# Editing an antibody against a ferritin-like protein from Persicobacter

An aspartate sits at the end of a proline-rich loop on our target, a ferritin/DPS domain-containing protein from Persicobacter. That loop and the helices beside it form the site for an antibody Fv, which we follow here one edit at a time.

Target sequence: MLQIHFVIFCFQFSLFMRLQKSTVLSLNEFIAAEAHSRSAHLFFQNWCETNGFTGMKTYCRQAAEQHWNFQNQMMNYLQECGQVAENPEVHPPHPAIDSYEDLVNLLLDRSEQHLQQLNGIAKACWNAQDYDPLNFLKTRMEREVKIRKGLWDWKNQIQYLPAQSEGLLFFDQNIPANMI

Starting Fv: VH: DVQLQESGPSLVKPSQTLSLTCSVTGDSVTSKSWSWIRKFPGNRLEYMGYVNKKGEPYYNPSLKSRISITRDTSKNQYYLDLNSVTTEDTATYYCANYTLDYWGQGTLVTVSA VL: DIVLTQSPATLSVTPGNSVSLSCRASQSYFYILHWYQQKSHESPRLLIKAATRLMSGIPSRFSGSGSGTDFTLSINSVETEDFGMYFCQQSYDELRTFGGGTKLEIK

The predicted pose of the binder on its target:
């Protein structure tokens, strides 16, 4: 009787654990990455404002809001799985940006880093046979692939435009009409 | 191509001011932001600060009371002044752009009596 | 200040072998981490930006990886021209900081 109760208790505990411990750690690390990216895009927005790039300013503001939404979606997912979602500490970033091209490269670098982290989480989930988070992560990965593609296209377009040119100004002013 | 060249004394006495010049060629000193970095004899690198496109400086807090970074737009140069030097300020001093993509060749400054 | 710790301090290698150099940050931020090479009597040369982006003109035997607090510079099939100092550098804060360096030397 006591043996059966112990077995039932262990089985019930296993049923309430929806995610592997390593998956929970990785998702909380990605929550922190989203929070840092929100803060970075606010810095990029301020740089754009100081330099008169109103189109890219608008993009960076919307990107910061989207990273906040991603952070909340991941926190909610962890909570729905009965896991602890951690509130990350964010130290304000101050990256070096001295040109429009510098900014676009930084935006693209951050998007690539997010995809690498998402791919790493997906690999870890697959290896742990932790399949529920893979379906959740699909939408986030699909969005980041589109972001990377759009940023890569912007990088290719601006490499043909001289600094302080009418073409660069026209590119920037058309960003709201071609928002990623 | 943009080139950076440090110039100034190779020997400075303690308590004096170390003054270095960076000559910028291939670009305007006002079109970009510019940095100073030093490397101590133990291969330790220290970021000293920068001057931005508006001529406004940023200083490493550990140096803030002693350092000045300025520029001269007519000569296309920017400058490092480090007051009240000691033997611990012996280092190779580099100028570089703000993003640290390209650096000058460096100049060794020895502080000794 | 953000502290970057590089290891090992010295790495002896026979040309043709592969090596990995480590850079560890004191806190888990979303770092913009760069790698530099400095040979004797030369200025630092930027190899890799943002942990993984190989700069134009740098040989493909160089690569970077890592995220969070742990970053790695890898050199496949080390050549004699690769010996020298290697520094990591973070661009997260306005105060840029460097690792203590790894000396790559001939075995």
């Amino acid at each position: 009787m006591l043996q059966i109760h112990f077995v039932i208790f262990c089985f019930q505990f296993s049923l309430f654990m929806r995610l592997q411990k390593s998956t929970v750690l990785s998702l909380n690390e990605f929550i922190a990455a989203e929070a840092h990216s929100r803060s970075a895009h606010l810095f990029f927005q301020n740089w754009c404002e100081t330099n008169g790039f109103t189109g890219m300013k608008t993009y960076c503001r919307q990107a910061a809001e989207q990273h906040w939404n991603f952070q909340n979606q991941m926190m909610n997912y962890l909570q729905e799985c009965g896991q602890v979602a951690e509130n990350p500490e964010v130290h304000p970033p101050h990256p070096a940006i001295d040109s429009y091209e510098d900014l676009v490269n930084l935006l693209l670098d951050r998007s690539e880093q997010h995809l690498q982290q998402l791919n790493g989480i997906a690999k870890a989930c697959w290896n742990a046979q932790d399949y529920d988070p893979l379906n959740f992560l699909k939408t986030r990965m699909e969005r980041e692939v589109k972001i990377r593609k759009g940023l890569w296209d912007w990088k290719n377009q601006i490499q043909y435009l001289p600094a302080q040119s009418e073409g660069l100004l026209f590119f920037d002013q058309n960003i709201p009409a071609n928002m990623i | 191509d943009v080139q950076l060249q440090e110039s100034g004394p190779s020997l400075v006495k303690p308590s004096q001011t170390l003054s270095l010049t960076c000559s910028v060629t291939g670009d305007s000193v006002t079109s970009k932001s510019w940095s100073w970095i030093r490397k101590f004899p133990g291969n330790r690198l220290e970021y000293m600060g920068y001057v931005n496109k508006k001529g406004e400086p940023y200083y490493n807090p550990s140096l803030k009371s002693r350092i000045s970074i300025t520029r001269d737009t007519s000569k296309n140069q920017y400058y490092l002044d480090l007051n009240s030097v000691t033997t611990e300020d012996t280092a190779t001093y580099y100028c570089a752009n703000y993003t640290l993509d390209y650096w000058g060749q460096g100049t060794l400054v020895t502080v000794s009596a | 200040d953000i502290v970057l710790t590089q290891s090992p301090a010295t790495l002896s290698v026979t040309p043709g072998n592969s090596v990995s150099l480590s850079c560890r940050a004191s806190q888990s931020y979303f770092y913009i981490l760069h790698w530099y090479q400095q040979k004797s009597h030369e200025s630092p040369r930027l190899l890799i930006k943002a942990a993984t982006r190989l700069m134009s003109g740098i040989p493909s035997r160089f690569s970077g990886s890592g995220s969070g607090t742990d970053f790695t510079l890898s050199i496949n099939s080390v050549e004699t021209e690769d010996f020298g100092m290697y520094f990591c550098q973070q661009s997260y804060d306005e105060l840029r900081t460097f690792g203590g360096g790894t000396k790559l030397e001939i075995k």

The structures are computed, and each change in binding reflects a model's assessment of the interface, with nothing measured. Numbering runs sequentially along each chain, so it differs from standard antibody schemes. Antibody residues are marked heavy or light.

The aspartate is target D98. In the starting model, the heavy chain meets it and its neighbours A96 and I97. The light chain covers the earlier part of the loop, H91 to P95, and the adjoining helices. Each mutant is compared with the parent, the best design up to that point.

1. Problem: What does light E94R do in CDR-L3, where the glutamate rests against target H94? Solution: It is predicted to weaken binding greatly. The arginine still touches H94 and adds a hydrogen bond between the two backbones, but heavy Y98 loses target I97, heavy T99 loses A96 and light I32 loses L106. Reversing the charge may disturb how both chains sit on the site.

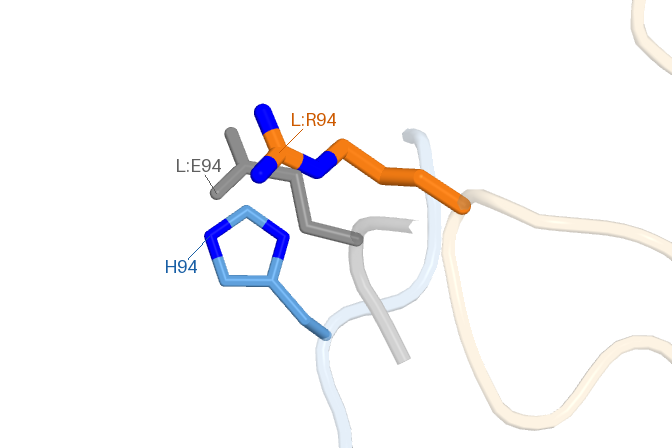
Light E94R beside target H94, with the old side chain in gray, the new one in orange and target residues in blue. Only one of the repeated predictions is pictured each time, with dashes for its possible hydrogen bonds; a bond that most other predictions lack is treated as absent in the text.

2. Problem: Heavy K32, in CDR-H1, only grazes target D98. How does heavy K32V fare? Solution: The predicted effect is strongly negative. The model cannot place this mutant on the target with confidence, so there are no contacts to explain the result. Losing a positive charge near the aspartate is one possibility.

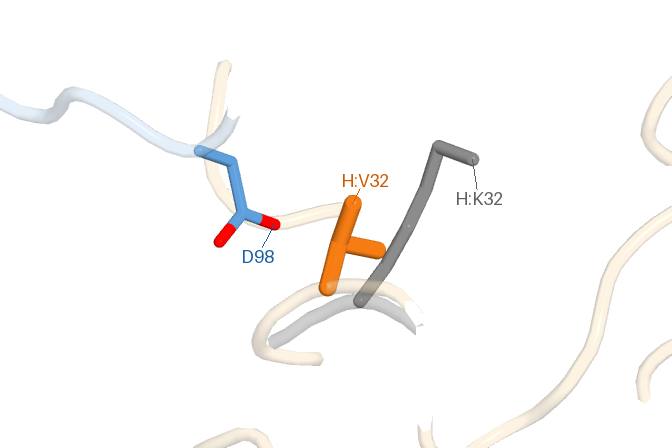
Heavy K32V and target D98, with the mutant laid onto the parent's pose.

3. Problem: What happens with light Y31R, which replaces a CDR-L1 tyrosine that just brushes target Q113? Solution: The mutant is predicted to bind far more weakly. Again no reliable pose emerges, and the tyrosine's faint contact does not account for the loss. Its ring might help shape the antibody loop.

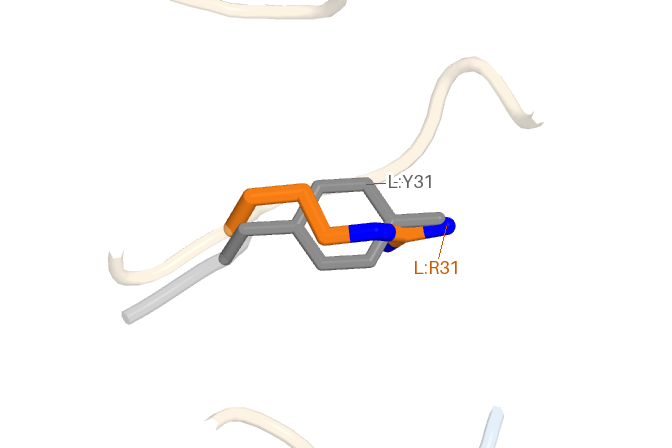
Light Y31R, with no target residue close enough to draw.

4. Problem: Light R53, in CDR-L2, lies against target N105 and D109 and forms a salt bridge with D109, though it also sits near the like charge of K155. What does light R53H change? Solution: The modelled interaction gets much weaker. Histidine keeps no consistent contact with the target. Shorter and mostly uncharged, it probably cannot stand in for the salt bridge.

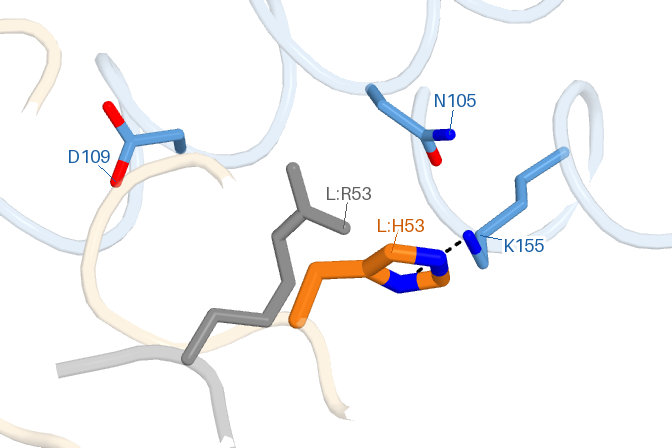
Light R53H with target N105, D109 and K155.

5. Problem: How does a larger ring, light R53Y, compare with the arginine on target N105 and D109? Solution: Binding is predicted to weaken sharply. The tyrosine finds no lasting partner, and the antibody shifts. Heavy Y50 picks up target H94 and A96, while heavy Y98 trades I97 and D98 for P95 and heavy T99 leaves A96. This suggests that the arginine helps fix the whole pose.

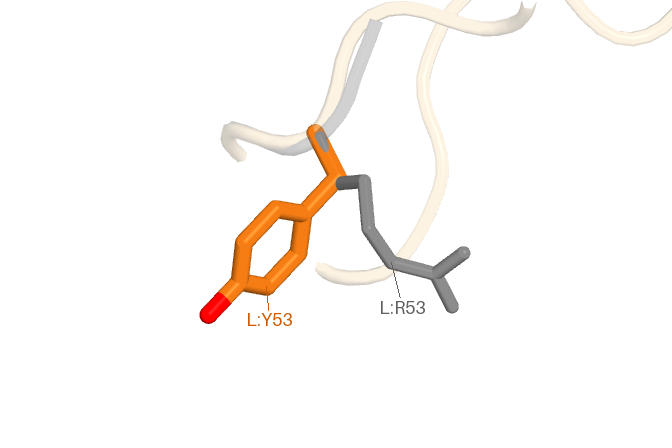
Light R53Y, with the parent laid onto the new pose and no target residue close enough to draw.

6. Problem: And light R53L, which puts a purely hydrophobic side chain in place of the arginine paired with target D109? Solution: The predicted effect is large and negative. Leucine hardly reaches N105, and the backbone hydrogen bond from light A50 to target Q113 disappears. All three replacements give up a long, positively charged side chain, so pairing with D109 seems to outweigh any repulsion from K155.

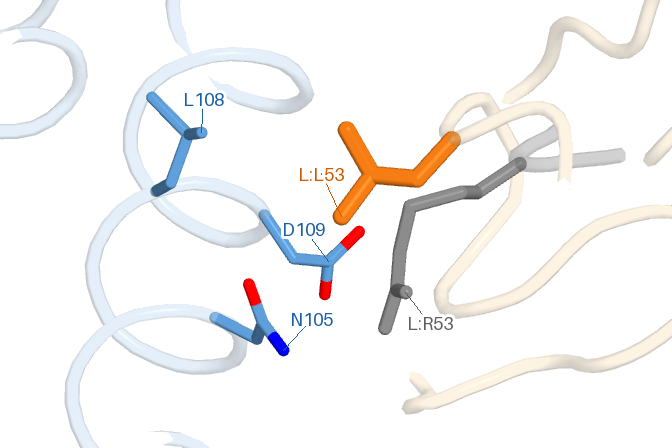
Light R53L with target N105, L108 and D109.

7. Problem: Heavy S33, in CDR-H1, hydrogen bonds to target D98 through both backbone and side chain. What comes of heavy S33R? Solution: This mutant is predicted to bind much more weakly. The arginine does form a salt bridge with D98, along with a hydrogen bond to the backbone of I97. However, heavy K53 loses its packing on D98 and its bond to that residue's backbone, and heavy Y98 loses I97. The long side chain likely crowds an arrangement that suits serine.

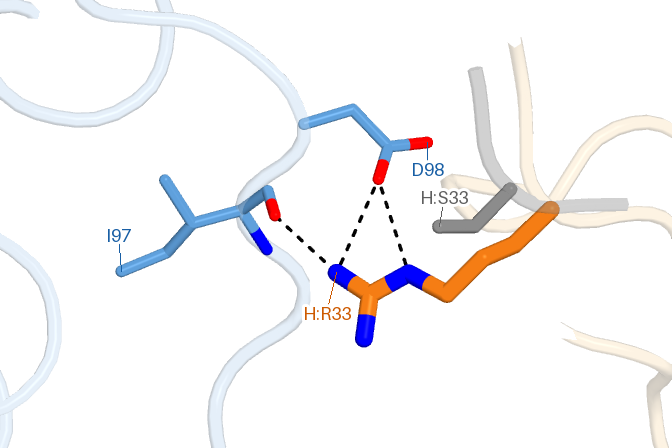
Heavy S33R with target I97 and D98.

8. Problem: Light F30, in CDR-L1, lies among the target's helical residues A33, H36, R110, Q113 and H114. What is the effect of light F30N? Solution: The modelled interaction weakens severely. Asparagine retains only A33, while heavy Y98 loses target I97 and light D93 loses its hydrogen bond to H91. A small amide probably cannot cover the surface that the phenyl ring spans between the helices.

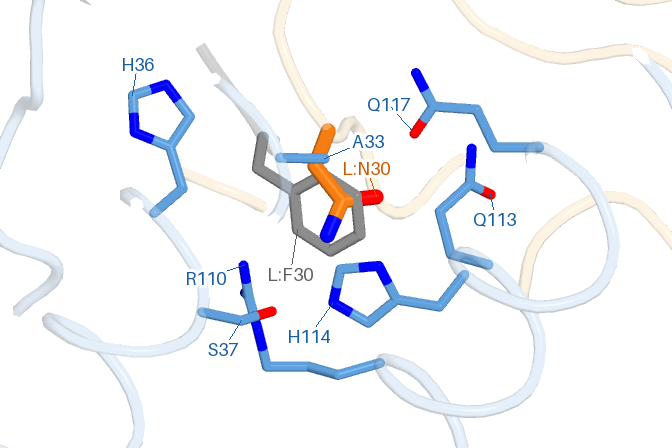
Light F30N with target A33, H36, S37, R110, Q113, H114 and Q117.

9. Problem: Back at the serine that hydrogen bonds to target D98, what does heavy S33K do? Solution: It is predicted to weaken binding, though less drastically than arginine. The lysine scarcely meets D98, and heavy K53 and heavy Y98 lose the same contacts as in that mutant. Both results suggest that fit matters more here than an extra opposite charge.

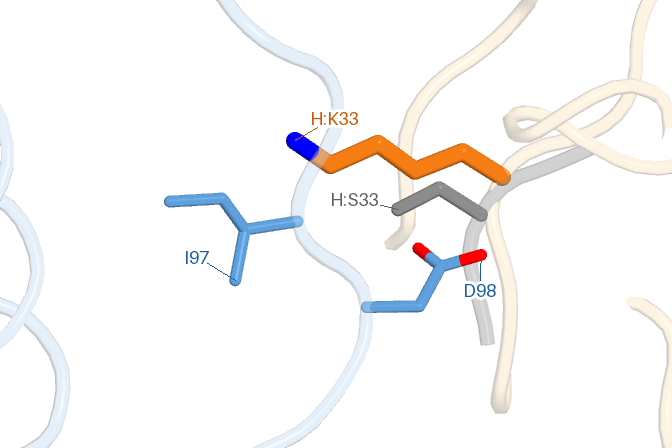
Heavy S33K with target I97 and D98.

10. Problem: Heavy Y98, in CDR-H3, stretches across target A96, I97 and D98. How does heavy Y98K compare? Solution: The predicted effect is heavily negative. Lysine touches only A96 and makes no salt bridge with D98. Light I32 also loses target L106, and light A50 its bond to Q113. A broad, rigid ring appears to suit this stretch of loop better than a flexible charged chain.

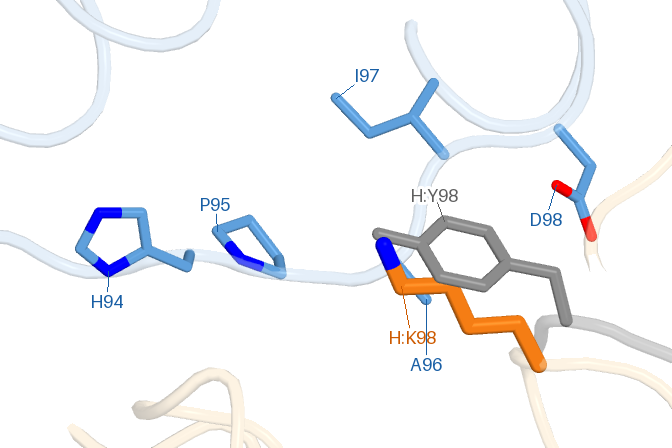
Heavy Y98K with target H94, P95, A96, I97 and D98.

11. Problem: Light I32, in CDR-L1, sits against target P95 and L106. What follows from light I32L, which moves the side chain's branch point? Solution: The mutant is predicted to bind more tightly and becomes the parent. Leucine keeps only P95, but neighbouring light Y31 now settles against target D109, R110 and Q113. In exchange, light Y29 leaves H36 and H91, and light F30 leaves Q113. The gain probably comes indirectly, from a rearranged CDR-L1 that brings the tyrosine onto the helix.

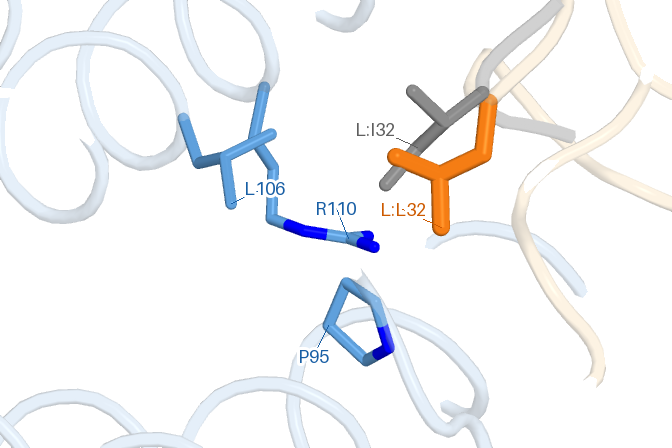
Light I32L with target P95, L106 and R110.

12. Problem: In this parent, light R96 of CDR-L3 hydrogen bonds to the backbone of target H94 and rests on A96. What does light R96P bring? Solution: The modelled interaction gets far weaker. Proline holds no steady contact, and the pose moves. Heavy Y98 leaves target I97 and D98 and bonds to the backbone of A96, which heavy T99 no longer touches. Light S28 reaches target E29 and light F30 regains Q113. Proline cannot donate the arginine's hydrogen bond, and it may also distort CDR-L3.

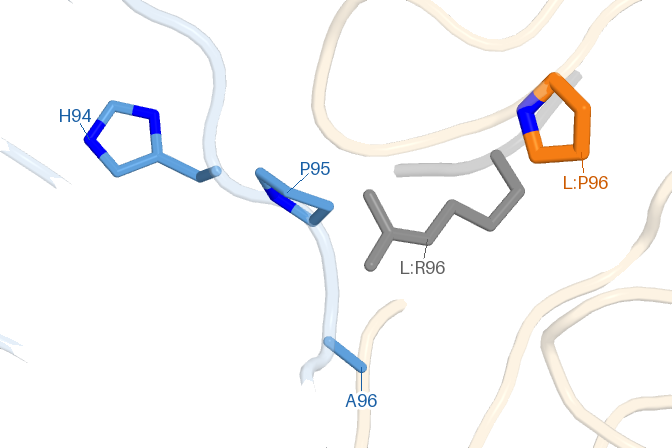
Light R96P with target H94, P95 and A96.

13. Problem: What about heavy T99N, at the CDR-H3 threonine that leans on target A96? Solution: A steep drop in binding is predicted. The asparagine hydrogen bonds to target D102 but gives up A96, and heavy Y98 loses I97. Threonine's compact, methyl-bearing side chain seems more useful against the alanine than a new polar link away from the loop.

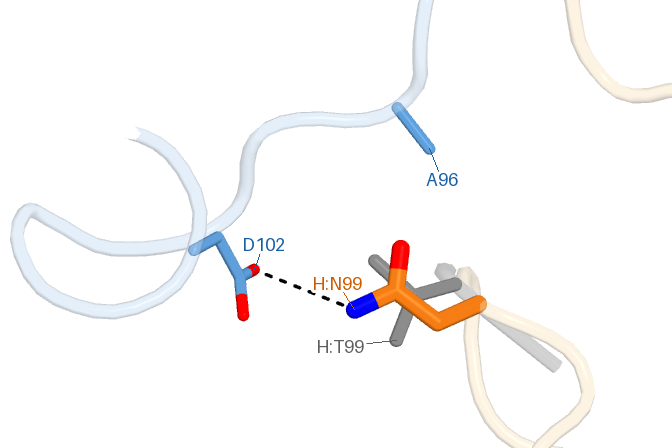
Heavy T99N with target A96 and D102.

14. Problem: Light S91, in CDR-L3, makes only glancing contact with target H94, P95 and A96. How does light S91D turn out? Solution: It is predicted to strengthen binding, and it joins light I32L in the parent. The aspartate fits against P95 and hydrogen bonds to the backbone of A96, while light F30 gains target S37. A slightly longer side chain likely closes the gap, and its carboxylate is a natural acceptor for a backbone NH.

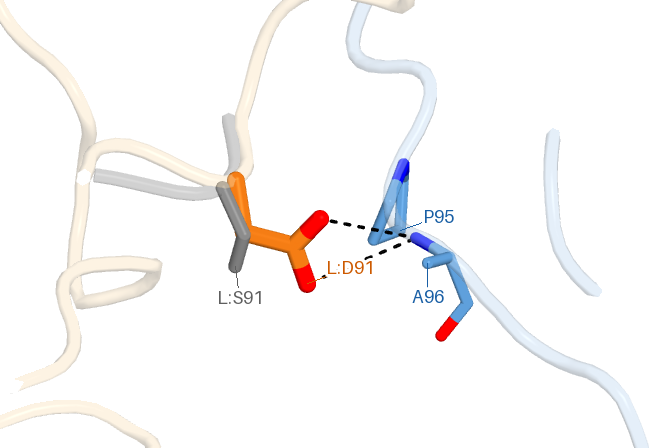
Light S91D with target P95 and A96.

15. Problem: Light T52, in CDR-L2, is barely within reach of target Q113 and Q116. What does light T52Y do? Solution: Predicted binding stays about the same, so the parent is kept. The tyrosine lies against both glutamines. Meanwhile light F30 swaps target S37 and R110 for A32, and light Y31 loses a hydrogen bond to the backbone of L106. The gains and losses appear to cancel.

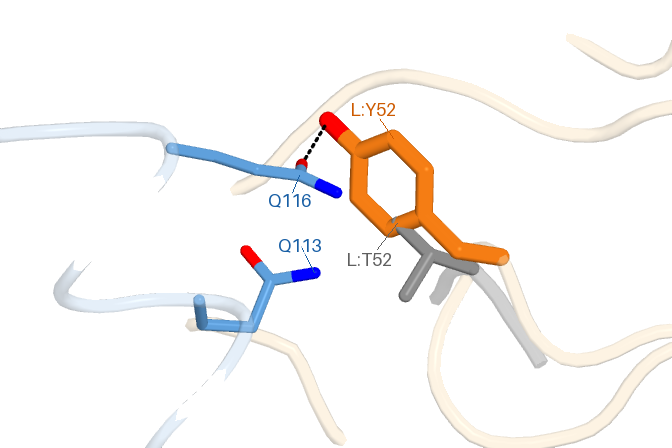
Light T52Y with target Q113 and Q116.

The best design overall is light I32L+S91D. It is predicted to bind much more tightly than the starting Fv, and its modelled interface is confident.

Final Fv: VH: DVQLQESGPSLVKPSQTLSLTCSVTGDSVTSKSWSWIRKFPGNRLEYMGYVNKKGEPYYNPSLKSRISITRDTSKNQYYLDLNSVTTEDTATYYCANYTLDYWGQGTLVTVSA VL: DIVLTQSPATLSVTPGNSVSLSCRASQSYFYLLHWYQQKSHESPRLLIKAATRLMSGIPSRFSGSGSGTDFTLSINSVETEDFGMYFCQQDYDELRTFGGGTKLEIK

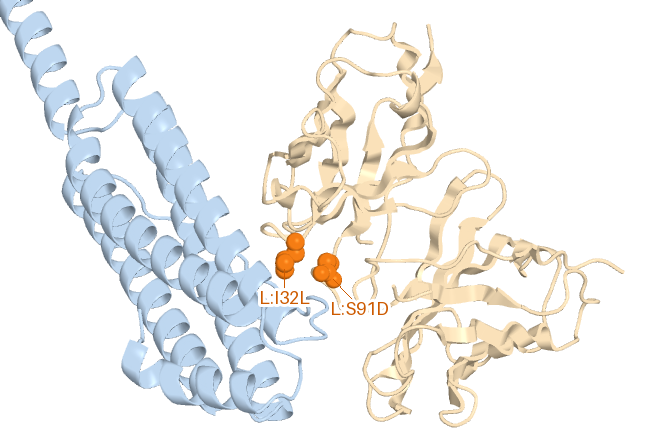
The whole final complex, with the target in pale blue, the antibody in pale orange and the side chains that differ from the start as orange spheres.

So what does this target want? Around its D98, the predictions favor a small hydrogen bonder at heavy 33, with heavy K53 supplying the salt bridge. They favor an aromatic ring at heavy 98 and a compact threonine at heavy 99 over target A96. Along the rest of the loop, they favor leucine at light 32 against P95, and aspartate at light 91 and arginine at light 96 to bond with the backbone. Light E94 stays beside target H94, and light Y92, never edited, covers H91 to P93. On the helices, the preference is for aromatic rings at light 30 and 31 and an arginine at light 53 facing target D109.

The predictions argue against long cations at heavy 33, reversing the charge at light 94, and trading those rings or arginines for residues that cover less or cannot make the same bonds. They also urge care with heavy K32, which matters despite its faint contact. Above all, they favor edits that preserve the antibody's seat on target A96 to D98, since a new hydrogen bond or salt bridge does not appear to repay losing it.